# Nanobody variants against the 2-hydroxyisobutanoyl-CoA mutase small subunit

Target, 2-hydroxyisobutanoyl-CoA mutase small subunit: MDQTPIRVLLAKVGLDGHDRGVKVVARALRDAGMDVIYSGLHRTPEEVVNTAIQEDVDVLGVSLLSGVQLTVFPKIFKLLDERGAGDLIVIAGGVMPDEDAAAIRKLGVREVLLQDTPPQAIIDSIRSLVAARGAR

Starting nanobody, numbered sequentially along the chain: QVQLVESGGGLVQAGGSLRLSCAASGSMFTTIEMGWYRQAPGKQRELVAAIYGRGTPEYADSVKGRFTISRDNAKNTVYLQMNSLKPGDTAVYYCNLEVILEGRIATYWGQGTQVTVSS

A model of the two together, with the target as the first chain:
């Protein structure tokens, strides 16, 4: 049985200067026993991937409010593949059209969490995704 | 723009095999999905198999265990290996490509290739 806390990197990518929702999520995940790293505002896909690999996280959560998901996620997955980390669990948060959410899921985003998702649902999704990876 | 070239169709006896290919060329794009659809006379076009940027391929129930979709990313080519062919597999087979191109979702279709399975 794996007793190590789930490690999560939460990142804001793009020019969005608001991080109140991400900090609320970070606190909820920490209260649930996860080891949470918040990378701060205005990160690039390169910075986010580098941090995720350096910190050996289980989950990368990417928050987007600026509508750049069709640009950001292709870059993230390309960088992950180049670094041999293509199996990293990537989840998305924020507001986007249903068509775009469907597209990024097909690219490899394991879960798309809307802005009004309750914190417990986020916790449950992360636990489920990590458990499924380990149950091979 | 993106162009699709299909090949590999033809006439085959029941129980035989064919391998379809669909090569994509043109502008730089990120692949969301590549897939094969088919349309028999008098029927609606139906999904046969799809392969995504990540995840496991999807198959129609009628072809599971007989058809295998695969891709070669270096050649931007998707393949459909069709084994144990039946007369009911007779149709025009179409390649479908969904991509991100210049920050937008775009969809492309091939011209179709005929597959005929004789009894």

Every structure and effect described here is a prediction, and none rests on a binding measurement.

## Contacts around target K106 and L70

Mutation of I to V at position 32, in CDR1 of the nanobody, is predicted to be neutral. Valine is shorter by a methylene group but rests against target A103 and K106 as isoleucine does, so the extra carbon appears dispensable. The starting sequence remains the working design.

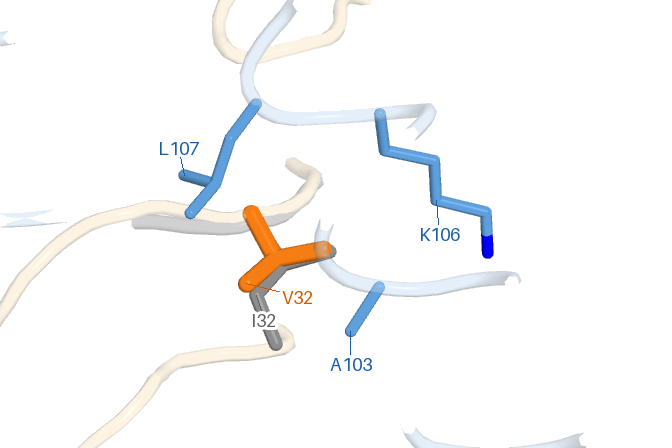
I to V at position 32 beside target A103, K106 and L107, with the old side chain in gray, the new one in orange and target residues in blue. These views use one predicted model apiece and draw its polar contacts as dashes; some don't hold up in repeat predictions, and the text doesn't count them.

A variant combining G to E at position 53, R to I at position 54 and E to Q at position 98 ranks far lower, and cannot be placed reliably on the target. In the working design, the backbones of CDR2 residues G53 and R54 hydrogen-bond to that of target K106. R54 also forms a salt bridge with target D81, and CDR3 residue E98 forms one with K106. Neither isoleucine nor glutamine can make a salt bridge, a plausible cost, although the mutations cannot be judged separately.

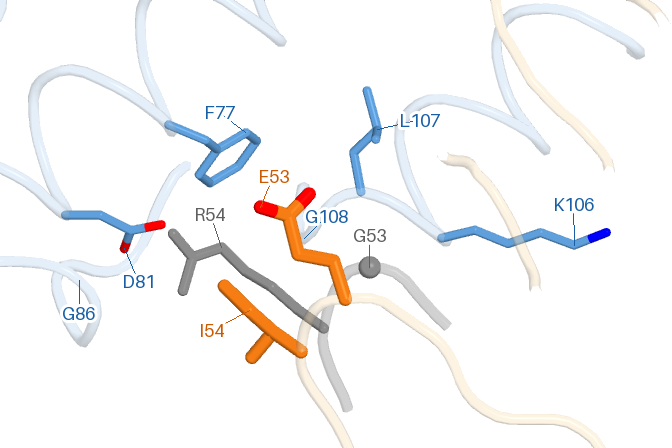
R to I at position 54 and G to E at position 53, overlaid on the working design's pose near target D81, K106 and L107.

Changing I to D at position 100, in CDR3, is expected to reduce affinity sharply. Isoleucine packs against target L70, whereas the aspartate variant has no dependable binding pose. A carboxylate at this hydrophobic contact would probably give up water without finding a charged partner.

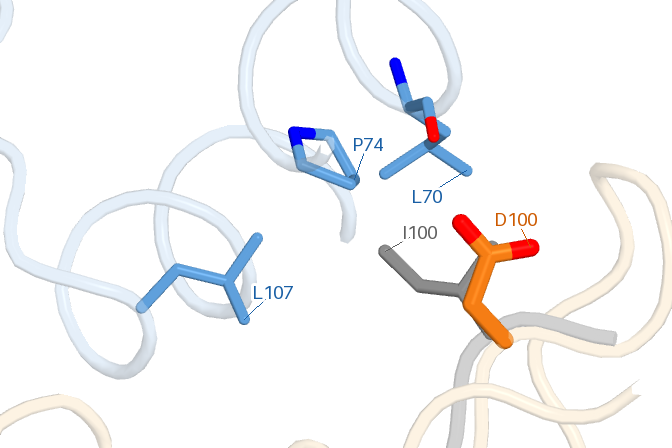
I to D at position 100, overlaid on the working design's pose near target L70, P74 and L107.

G to A at position 53 leaves the ranking essentially unchanged. The new methyl group packs against target L107, but the backbone hydrogen bond to target K106 is lost. These effects may cancel, and the mutation is not retained here.

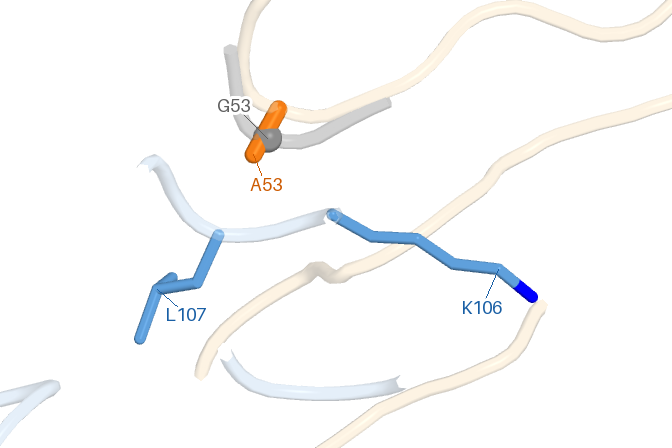
G to A at position 53 with target K106 and L107.

## CDR2 position 52 and the CDR3 face

Together, T to V at position 31, Y to N at position 52 and R to K at position 104 are computed to be favorable, and this variant becomes the working design. The mutated sites keep their partners: residue 31 grazes target L107, residue 52 packs against target K106, and residue 104 grazes target L70.

Elsewhere, nanobody E33 adds packing to its salt bridge with K106. Nanobody R54 loses its packing on target F77, its salt bridge with D81 and its hydrogen bond to the L107 backbone, and now lies near the like-charged target R110. These contacts do not readily explain the gain, and no single mutation can be credited.

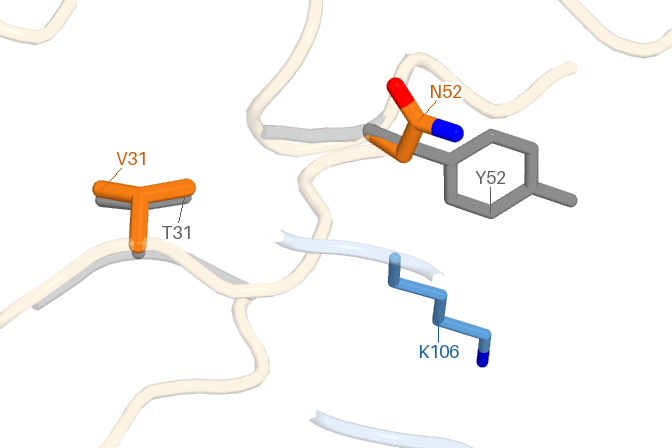
Y to N at position 52 and T to V at position 31, shown with target K106.

With I to P at position 105, the nanobody is much less likely to bind, by the model. This CDR3 isoleucine lies against target L70, E99 and A103, while proline only brushes L70 and E99. Lost packing is a likely cause, and proline's constrained backbone may also distort the loop.

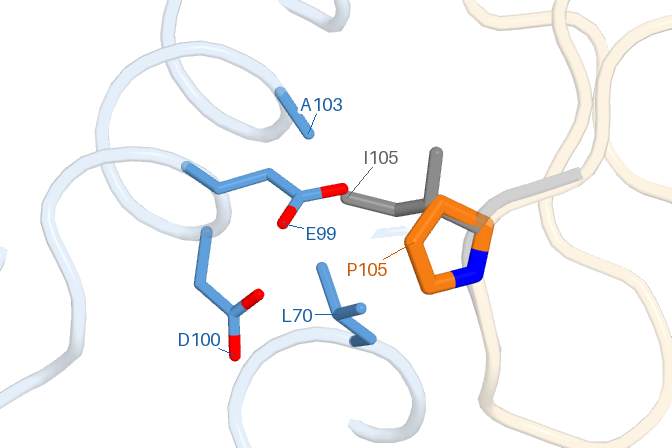
I to P at position 105 with target L70, E99 and A103.

The combination of E to W at position 33, N to E at position 52 and I to L at position 100 is predicted to be strongly deleterious. No credible complex emerges. Tryptophan removes the acid that pairs with target K106 and adds considerable bulk, while leucine reshapes the contact with target L70. The lost salt bridge is a reasonable suspect, but its effect is not isolated.

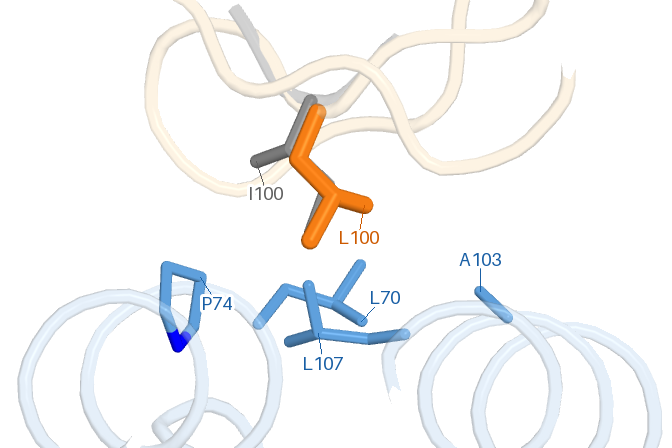
I to L at position 100 with target L70, P74, A103 and L107.

Replacing I with Y at position 105 also ranks far lower, and leaves the binding pose uncertain. Tyrosine offers more surface than isoleucine, but its flat ring may fit poorly among target L70, E99 and A103. Taken with the proline result, this suggests that the site depends on the shape of a branched aliphatic side chain.

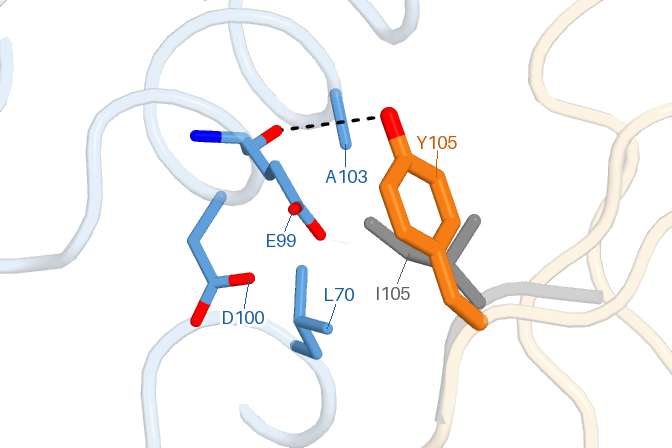
I to Y at position 105 with target L70, E99 and A103.

## CDR1 position 32 and the neighboring loops

I to V at position 32, now in the working design that carries V31, N52 and K104, again has no appreciable predicted effect. Valine preserves the packing against target A103 and K106, and the mutation is not carried forward.

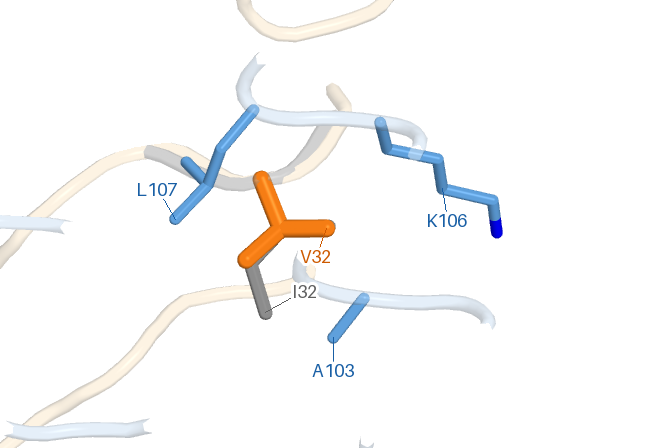
I to V at position 32 with target A103, K106 and L107.

Mutating I to T at position 32 is likewise computed to be neutral. Threonine keeps the contact with target A103 but no longer packs against K106. The site thus seems to tolerate smaller β-branched residues, even a polar one. The working design keeps I32.

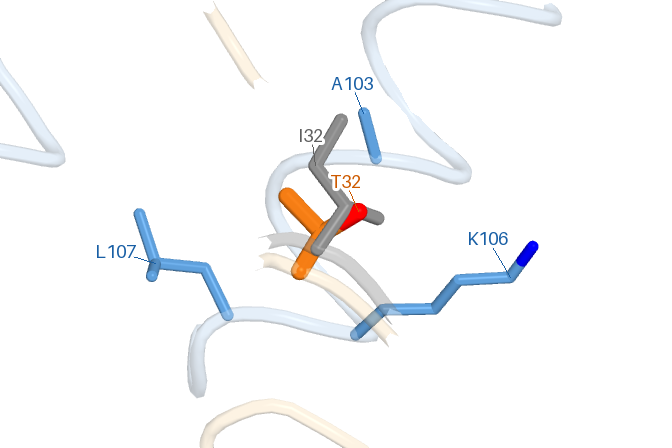
I to T at position 32 with target A103, K106 and L107.

A change of I to K at position 100 is expected to reduce affinity greatly. The isoleucine contact with target L70 gives way to a complex that cannot be modeled with confidence. Since aspartate fares similarly, the site probably disfavors charge of either sign.

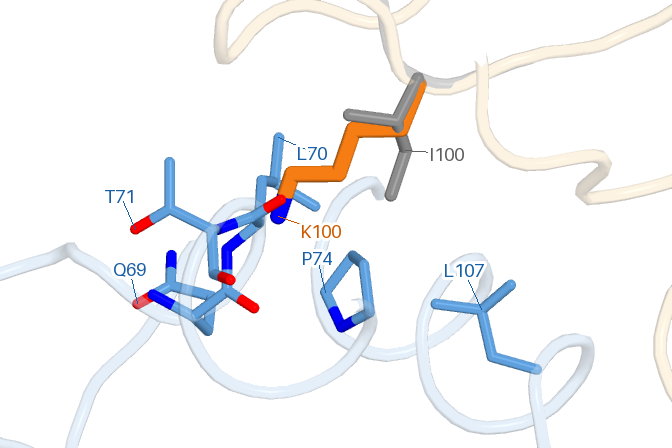
I to K at position 100, overlaid on the working design's pose near target L70, T71 and P74.

Introducing I to E at position 32, G to Y at position 53 and G to W at position 103 is computed to be highly unfavorable, and yields no reliable pose. Nanobody G53 lies against the backbone of target K106, and nanobody G103 lightly touches target L70 and T71. Aromatic rings at these glycines could crowd the interface, while glutamate puts charge at the nonpolar contact with target A103. Any of these could contribute.

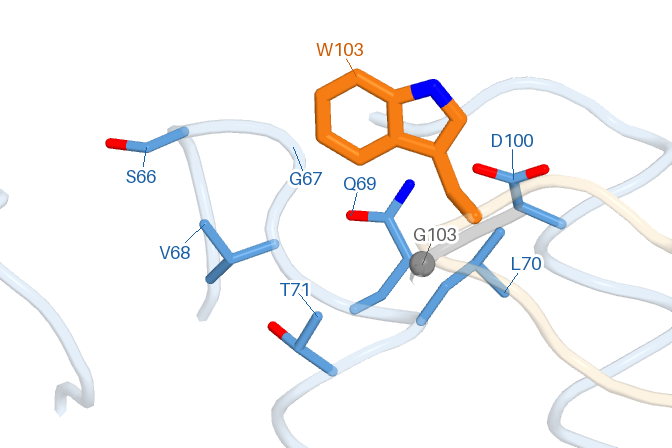
G to W at position 103, overlaid on the working design's pose near target Q69, L70 and T71.

A variant with I to M at position 32, G to D at position 53 and R to M at position 54 ranks far below the working design. Its placement on the target is unresolved. Methionine at 54 would relieve the proximity of like charges at target R110, but it replaces an arginine that packs against target L107 and G108. Aspartate adds charge beside the backbone contact with target K106, and methionine at 32 removes β-branching. The individual effects are unknown.

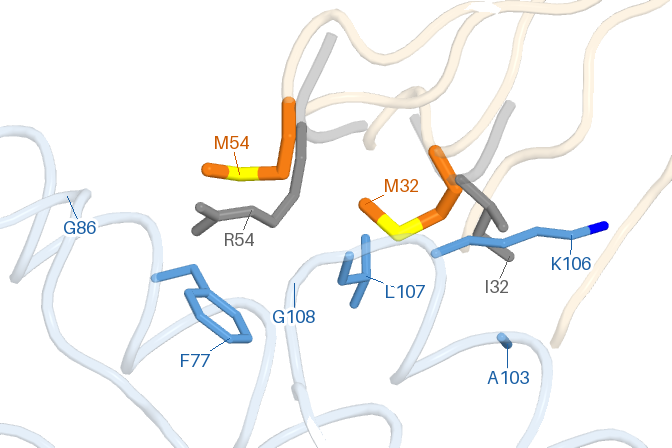
R to M at position 54 and I to M at position 32, overlaid on the working design's pose near target A103, K106, L107 and G108.

## CDR2 and the surrounding contacts

G to A at position 53, made in the background containing V31, N52 and K104, is predicted to be beneficial and joins the working design. Alanine packs against target L107 and this time keeps the backbone hydrogen bond to target K106. Neighboring R54 recovers its salt bridge with target D81 and is no longer close to target R110. The mutation was neutral in the starting sequence, so its value appears to depend on a context that accommodates both the methyl group and the hydrogen bond.

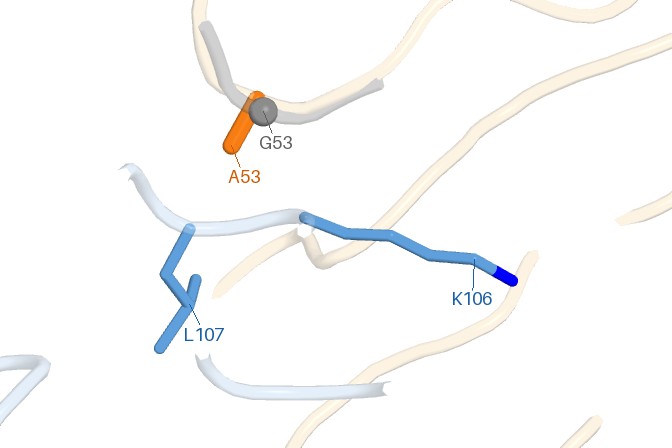
G to A at position 53 with target K106 and L107.

Combining E to W at position 33, I to M at position 100 and I to K at position 105 makes binding far less likely, by the model. No well-defined pose is found. The mutations remove an acidic partner of target K106, alter the side chain that now packs against target L70 and P74, and put charge between target L70 and A103. Lysine might in principle pair with target E99, but nothing here indicates such compensation.

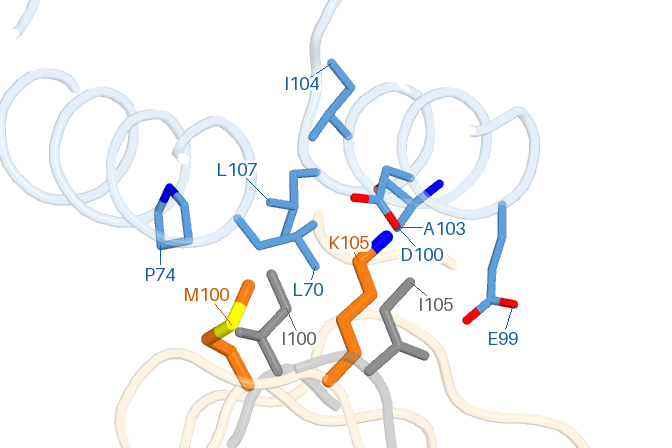
I to K at position 105 and I to M at position 100, overlaid on the working design's pose near target L70, P74, E99 and A103.

The mutations N to S at position 52, A to P at position 53 and R to K at position 54 are jointly predicted to be very deleterious. Serine still packs against target K106. Proline, which has no amide hydrogen, loses the backbone hydrogen bond and only skims target K106 and L107. Lysine retains the hydrogen bond to the target G86 backbone and the packing on L107 and G108, but not the salt bridge with D81. Both lost polar contacts may matter, and conserving the charge at 54 does not preserve the bridge in this variant.

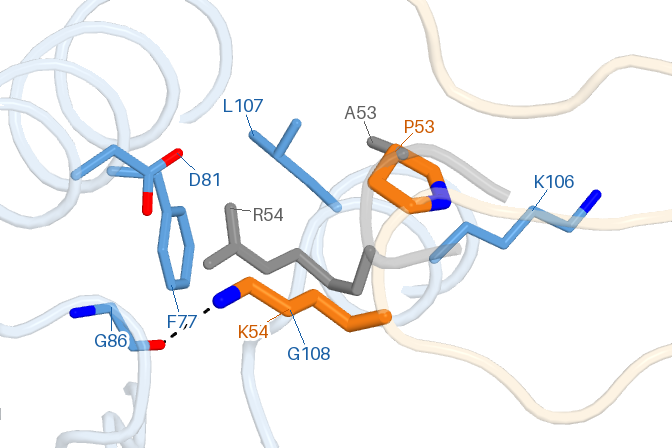
R to K at position 54 and A to P at position 53 with target D81, G86, K106 and L107.

N to M at position 52 ranks lower than the working design. Both residues pack against target K106, and nanobody R54 even gains packing on target F77 and hydrogen bonds to the backbone of K106 and L107. The contacts therefore do not account for the decline, and N52 stays.

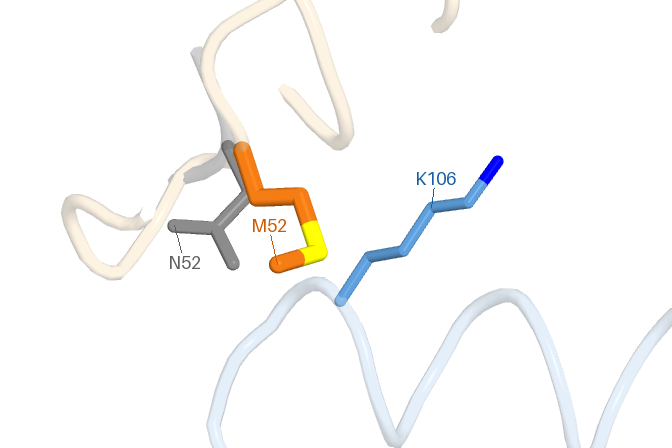
N to M at position 52 with target K106.

Exchanging T for V at position 30, in CDR1, is computed to make little difference. The similarly shaped side chains both rest on target P74, which suggests that the hydroxyl group contributes little. T30 is kept.

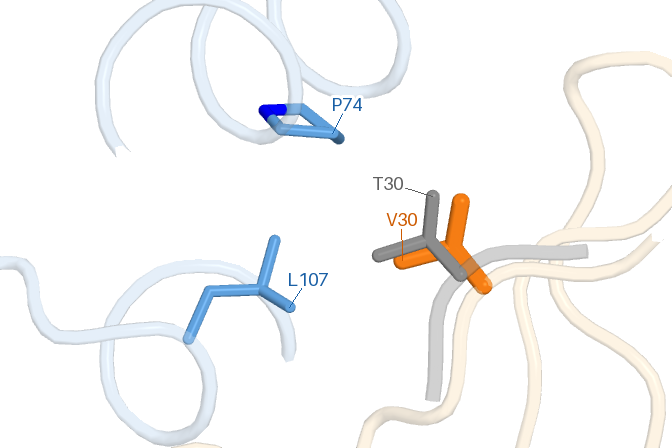
T to V at position 30 with target P74 and L107.

## The assembled interface

The best design carries T to V at position 31, Y to N at position 52, G to A at position 53 and R to K at position 104. It ranks higher than the starting nanobody, and its interface is predicted with moderate confidence.

Final sequence: QVQLVESGGGLVQAGGSLRLSCAASGSMFTVIEMGWYRQAPGKQRELVAAINARGTPEYADSVKGRFTISRDNAKNTVYLQMNSLKPGDTAVYYCNLEVILEGKIATYWGQGTQVTVSS

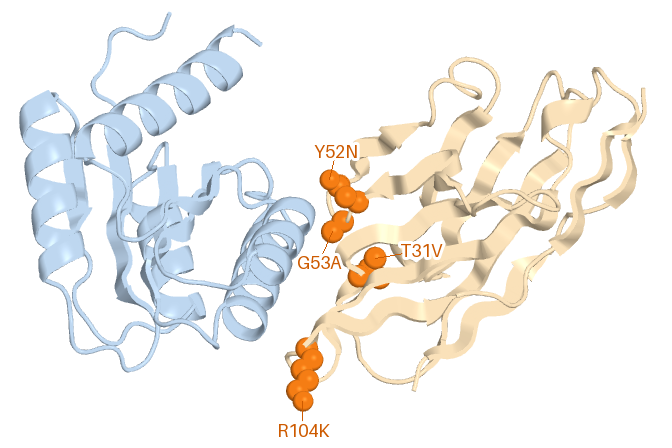
The whole final complex, with the target in pale blue, the nanobody in pale orange and the side chains that differ from the start as orange spheres.

The predictions favor a binder that surrounds target K106, with acidic residues at nanobody positions 33 and 98 and a backbone hydrogen bond from position 53. Alanine suits position 53 in the presence of V31, N52 and K104, and asparagine is preferred to methionine at 52. Arginine at 54 reaches target D81 and the G86 backbone while packing on L107 and G108. Support for E33, R54 and E98 comes from their contacts and from combined mutations only.

The clearest preference is for isoleucine at nanobody positions 100 and 105, which together cover target L70, P74, E99 and A103. Positions 30 and 32 are more permissive and accept similar β-branched residues. The predictions argue against charge at 100 and against proline or tyrosine at 105. Less directly, they also disfavor bulky, acidic or proline residues at 53 and removal of the charges that pair with target K106 and D81.